A surface crowded with arginine and lysine poses a particular chemical problem. These side chains end in a positive charge but have long, partly nonpolar stems, so a binder can pair with their tips or lie against their flanks, and it pays for stripping water from any charge left without a partner. Our site, on a Fur family ferric uptake transcriptional regulator from Bacillota, mixes such residues with a few nonpolar ones and with exposed loop backbone.

The target sequence: MNIEERIENAVKKMGTRNTQPRQIIAEKMKELGRTGALFSAEELWQELRRTHPEIGRATIFRSIEKLVEFKVLDRIQFEDGDHYFRVCCLEGHHYHLACTRCRRILEFENDSAAQQLSIIAKQANFDIEKRALTIFGCCEACRKNARN

The starting design, a 94-residue helical minibinder: MESEFERLKREFLELLDEIGEKLEEAREEFGVEDDPDFIWIVELYELEREYVENPESLDSENPEQGSRFKDEIEQDIENIEREIDEYVEDLRNQ

Here is the predicted structure of the unmutated complex.
Amino acid sequence: MNIEERIENAVKKMGTRNTQPRQIIAEKMKELGRTGALFSAEELWQELRRTHPEIGRATIFRSIEKLVEFKVLDRIQFEDGDHYFRVCCLEGHHYHLACTRCRRILEFENDSAAQQLSIIAKQANFDIEKRALTIFGCCEACRKNARN
Amino acid sequence: MESEFERLKREFLELLDEIGEKLEEAREEFGVEDDPDFIWIVELYELEREYVENPESLDSENPEQGSRFKDEIEQDIENIEREIDEYVEDLRNQ
């Protein structure tokens, strides 16, 4: 199922009544999915208010929470405590390399990495609950700027 | 003496209390606690209540932010109240 179909299905799971504001949010999610952009709930709200001032803050924030629950959005939390979101183009276990300097995200799947993490979790008697894991580091561009 | 923000907060919480009563009455009258459409409205209410109680992101020294906070909360409260009223009306007209 492609990402646009997943977005539409998630909106249907939110209910059947008065879905117009959620449909506007869904169209924005499709747009953000095409670019892979990282965004905060505050940024989304401020952007949508310019074109759709009738959509309230609560609706936008609740929609984001539901989209994370339905695995349309991945939540990424940097050390400053701020939450960012990215439309998830991968349905299975996947990973993010996140740059702490410029916040660039590289999304990927890797069966060998997933298997090794599962082995480690089993040895420690842990169940892995998150579908997506974020690994923080510094991208090549930011490393070159710091050395110069 | 109560500040303008404290007065607005108290007034908004009173309006949210009225919405909470409507939600409880609907739950009791119609038994809709498992209906996704009802749950959505309850969750909007809960999120809004948290925001009114703890508006951490606002700079109280900035009058423009204070005005936007007021407008944002009023819009959310009006939207939530309309949603519960319409939901209940639809149930009664089944």

All structures here are predictions, and every binding outcome is calculated from them rather than measured. The binder meets the target with its second and third helices. Each step alters the best design so far, called the parent, and is compared with it.

## Step 1: positions 36 and 37

Changing proline 36 to valine and aspartate 37 to arginine is strongly disfavored by the calculation. In the parent, Pro36 only grazes the target, while Asp37 hydrogen bonds to the loop at target Thr16 and Arg17. The variant cannot be placed reliably. A positive charge beside Arg17 is a plausible cause, though the proline change may contribute.

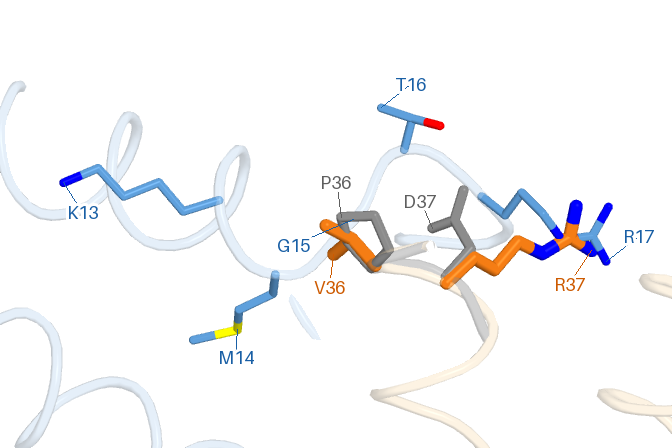
Aspartate 37 to arginine and proline 36 to valine, overlaid on the parent's pose near target Lys13 to Arg17, with old side chains gray, new ones orange and target residues blue. Each close-up shows one of several predicted models, with close polar atoms joined by dashes; the text counts only contacts that most of the models share.

## Step 2: positions 47 and 48

With leucine 47 to methionine and glutamate 48 to proline, predicted affinity decreases. Methionine keeps leucine's contacts with target Ala58, Phe61 and Arg62, and position 48 stays marginal. Proline lacks a backbone NH and may strain the second helix, but the two changes are not separated.

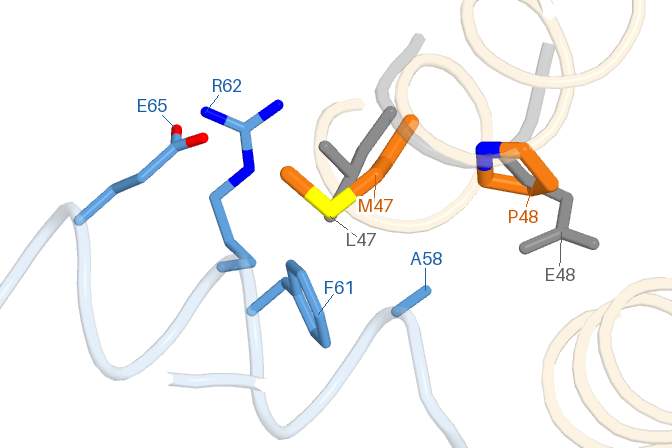
Leucine 47 to methionine and glutamate 48 to proline, with target Ala58, Phe61, Arg62 and Glu65.

## Step 3: position 75

Glutamine 75 to glutamate is disfavored. The glutamine hydrogen bonds to the backbone of target Pro53 and Glu54, whereas the glutamate forms a salt bridge with target Arg49. An amide can donate hydrogen bonds and a carboxylate cannot, so the new ion pair seems poor compensation for releasing the loop.

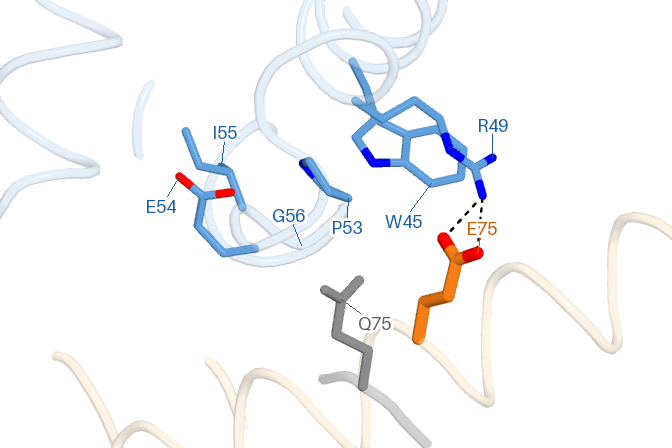
Glutamine 75 to glutamate, with target Arg49 and the Pro53 to Gly56 loop.

## Step 4: position 86

Glutamate 86 to glutamine lowers predicted affinity. Both residues only brush target Arg17, but removing a negative charge may weaken a longer-range attraction. Elsewhere, binder Asp76 loses its hold on target Ala58.

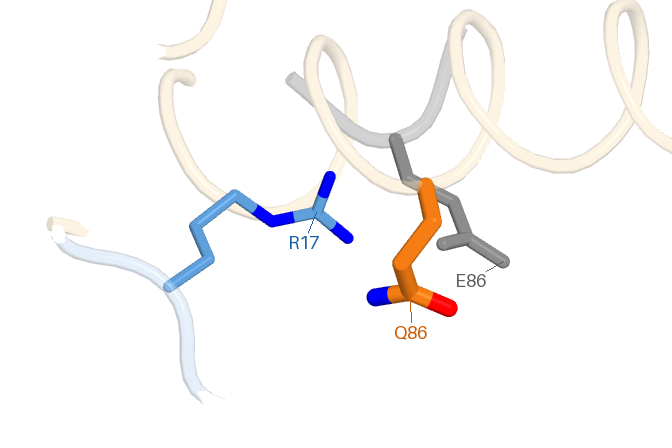
Glutamate 86 to glutamine, near target Arg17.

## Step 5: position 86

The calculation disfavors glutamate 86 to tyrosine. The ring makes no more contact with target Arg17 than the acid does, and binder Trp40 slips away from target Arg22. Both neutral replacements fall short, consistent with a useful charge here.

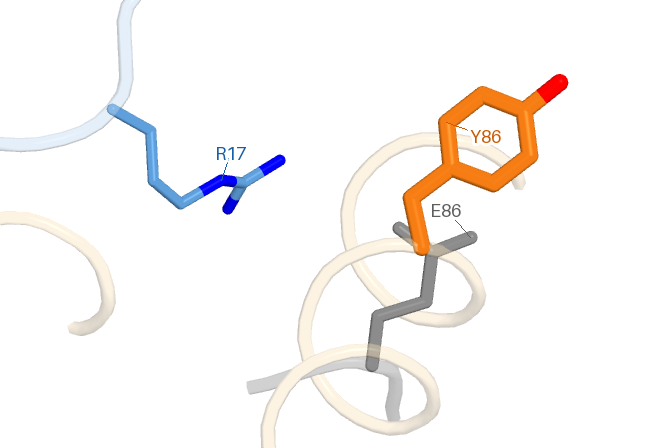
Glutamate 86 to tyrosine, near target Arg17.

## Step 6: positions 72 and 79

Glutamate 72 to glycine with asparagine 79 to glutamate leaves predicted affinity about level. Position 72 gives up its packing against target Trp45 and its salt bridge to Arg49, although binder Asp71 picks up that arginine. Position 79, previously peripheral, now hydrogen bonds to target Thr59 and the Gly56 backbone. Gains and losses may cancel, and the parent stays.

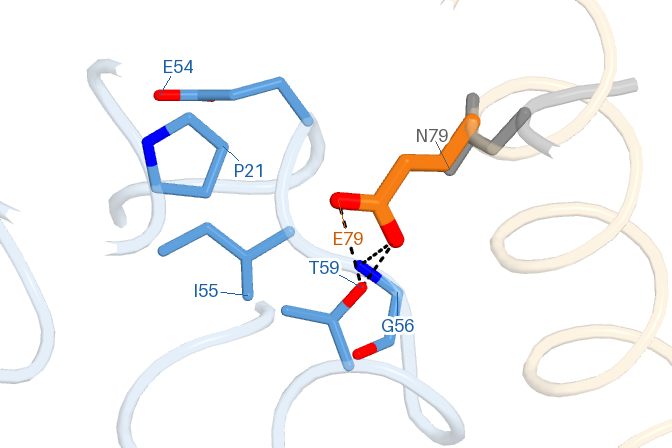
Asparagine 79 to glutamate, with target Glu54, Gly56 and Thr59.

## Step 7: positions 47 and 72

For leucine 47 to lysine plus glutamate 72 to methionine, predicted affinity decreases sharply. No dependable bound arrangement emerges. Leu47 normally rests against target Ala58, Phe61 and Arg62, a likely poor setting for a positive charge. Removing Glu72 from target Trp45 and Arg49 could also matter, although step 6 tolerates its loss.

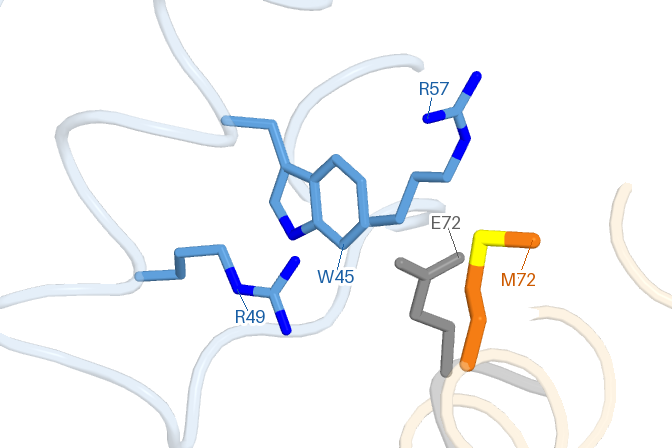
Glutamate 72 to methionine, with target Trp45, Arg49 and Arg57.

## Step 8: positions 68 and 79

Arginine 68 to leucine together with asparagine 79 to leucine is disfavored. Both original residues sit at the fringe, and the leucines merely skim target Arg49 and the Glu54 to Gly56 loop. They probably add nonpolar surface without burying it.

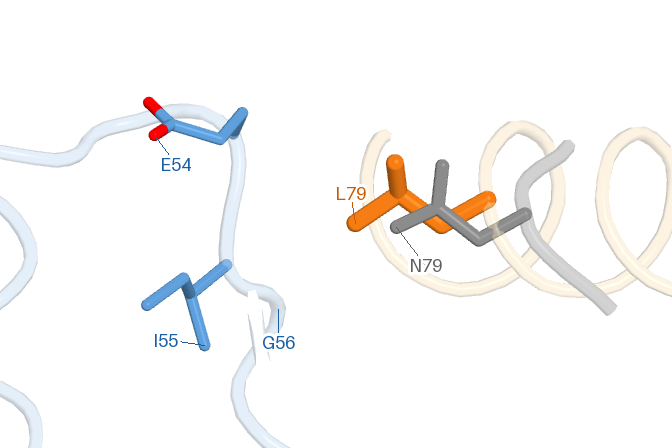
Asparagine 79 to leucine, with target Glu54, Ile55 and Gly56.

## Step 9: position 40

Tryptophan 40 to leucine brings a large decrease in predicted affinity. The parent's indole spans target Met14, Arg22, Arg62 and Ser63, while the variant's placement is too uncertain to interpret. Leucine may fail because it offers these arginines neither an aromatic face nor a polar partner.

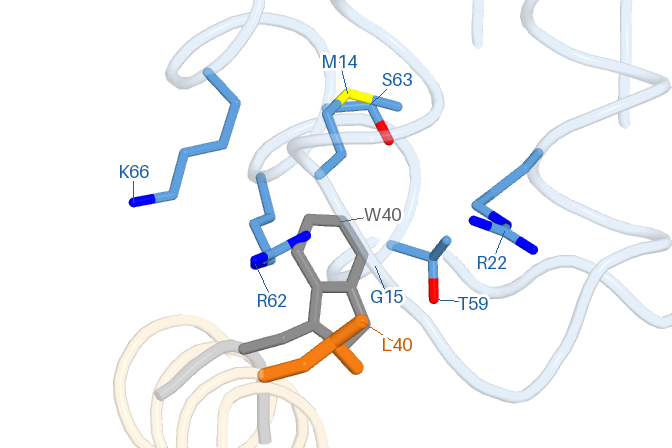
Tryptophan 40 to leucine, with target Met14, Arg22, Arg62 and Ser63.

## Step 10: position 87

Predicted affinity decreases with tyrosine 87 to tryptophan. Either ring lies against target Arg17, and binder Glu83 and Glu86 even gain salt bridges to it. However, binder Asp37 loses contact with target Gly15, and Asp76 with Ala58. The larger ring may shift the fit, but the contacts give no clear explanation.

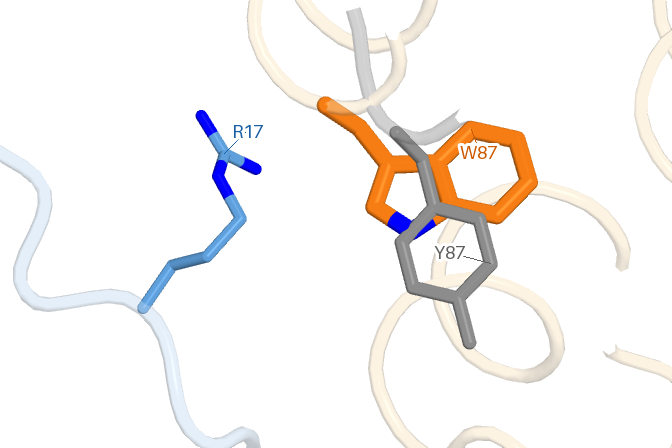
Tyrosine 87 to tryptophan, against target Arg17.

## Step 11: positions 51 and 87

The pair tyrosine 51 to tryptophan and tyrosine 87 to serine is disfavored. Trp51 preserves the contact with target Arg57, but Ser87 hardly reaches Arg17, and binder Gln75 loses its bond to target Pro53. The missing ring at 87 is a reasonable suspect, though it is not tested alone.

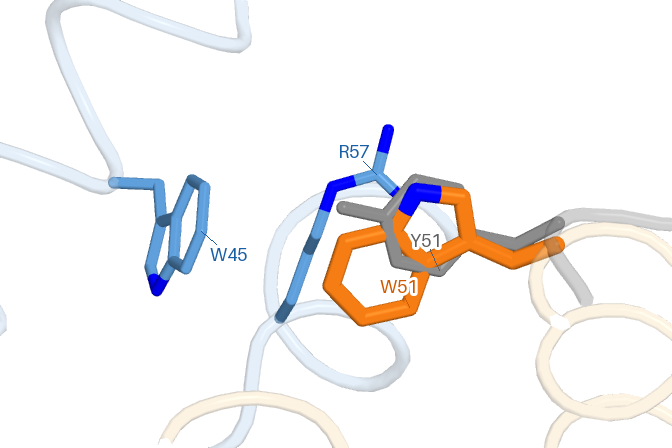
Tyrosine 51 to tryptophan, with target Trp45 and Arg57.

## Step 12: position 68

When we change arginine 68 to histidine, predicted affinity decreases. The arginine only grazes target Gln46, while the histidine hydrogen bonds to Arg49. Meanwhile, binder Glu72 loses its salt bridge to Arg49 and sits near target Glu42, a like-charge encounter that may outweigh the new bond.

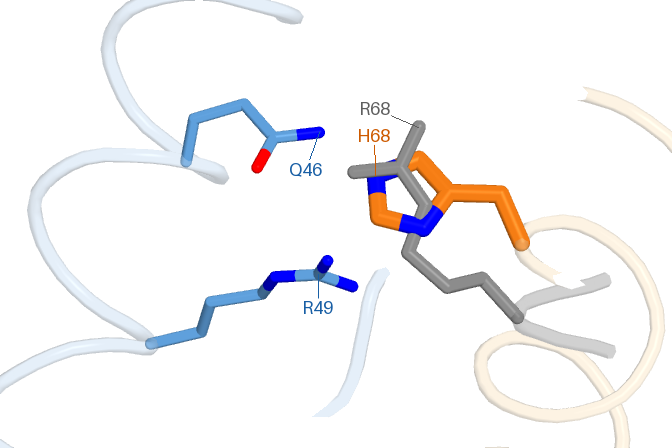
Arginine 68 to histidine, with target Gln46 and Arg49.

## Step 13: position 72

Glutamate 72 to threonine is favored by the calculation. The salt bridge to target Arg49 disappears, but threonine keeps the contact with Trp45 and adds one with Arg57. A compact, uncharged side chain appears to suit this spot better than an acid that is costly to desolvate. This variant becomes the parent.

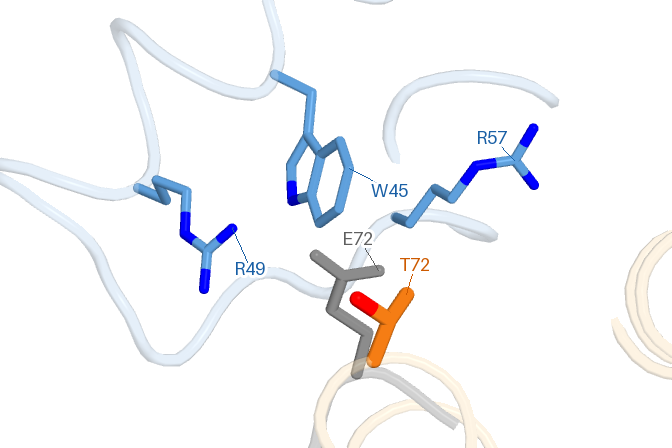
Glutamate 72 to threonine, with target Trp45, Arg49 and Arg57.

## Step 14: positions 40 and 46

With tryptophan 40 to glutamate and glutamate 46 to arginine, predicted affinity increases. Glu40 trades the indole's broad packing for salt bridges to target Arg62 and Lys66. Position 46, formerly without a lasting contact, now pairs with target Glu65, despite lying near Arg62. Binder Leu47 also reaches Glu65, while Asp37 loosens its grip on the target loop.

Unlike the leucine of step 9, glutamate complements the surrounding charges, which may explain why the ring becomes dispensable. Neither change can be credited alone, and both carry forward.

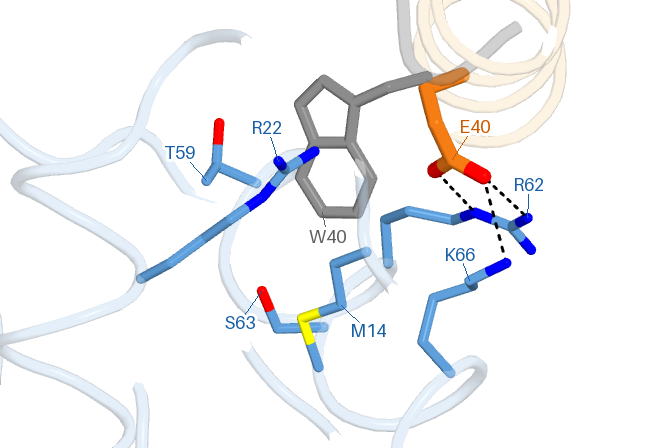
Tryptophan 40 to glutamate, with target Met14, Arg22, Arg62 and Lys66.

## Step 15: position 72

The calculation disfavors threonine 72 to tryptophan. The indole touches target Trp45 but loses threonine's contact with Arg57, and binder Gln75 no longer bonds to the target's Glu54 backbone. The bulk probably disturbs the neighboring fit, so Thr72 stays.

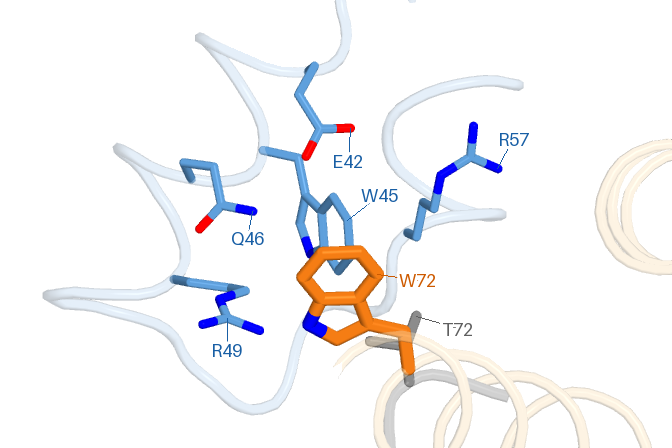
Threonine 72 to tryptophan, with target Trp45, Arg49 and Arg57.

## What the target asks of a binder

The best design comes from step 14 and carries Glu40, Arg46 and Thr72. Its modelled interface is confident, and its predicted affinity is far above that of the start.

Its sequence: MESEFERLKREFLELLDEIGEKLEEAREEFGVEDDPDFIEIVELYRLEREYVENPESLDSENPEQGSRFKDTIEQDIENIEREIDEYVEDLRNQ

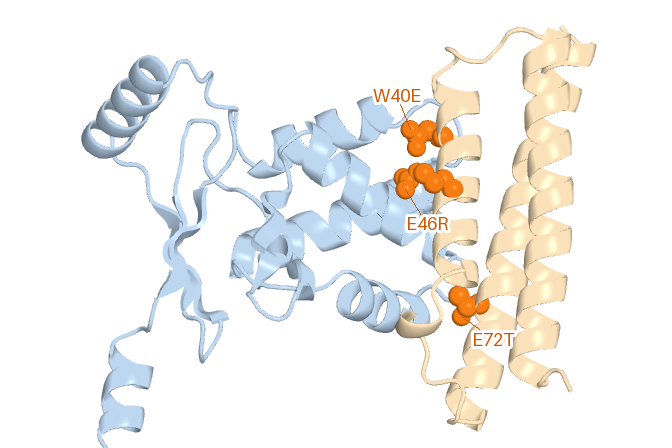
The final complex, with the target pale blue, the binder pale orange and side chains that differ from the start as orange spheres.

Along the binder's second helix, the predictions favor matched charges beside a nonpolar core. Glu40 and Glu43 meet target Arg62, Glu40 also reaches Lys66, and Arg46 answers Glu65. Leu44 and Leu47 together cover target Ala58, Phe61 and the flank of Arg62, while Tyr51 lies against Arg57.

On the third helix, they favor a compact threonine at 72 against target Trp45 and Arg57, and a hydrogen bond donor at 75 for the Pro53 and Glu54 backbone. The design also retains Asp76, which bonds to the backbone of target Arg57 and Ala58. Around target Arg17 it keeps the acids Asp37, Glu86 and Asp90, along with Tyr87, although Tyr87 makes no steady contact in the final model.

The calculation disfavors leucine at 40, glutamate at 75, the neutral replacements tried at 86, histidine at 68 and tryptophan at 72 or 87. Paired changes also caution against positive charge at 37 or 47, proline within the second helix and leucines at the fringe. On this basic surface, an added salt bridge is not enough by itself: the predictions favor charges that leave the neighboring packing and backbone bonds largely in place.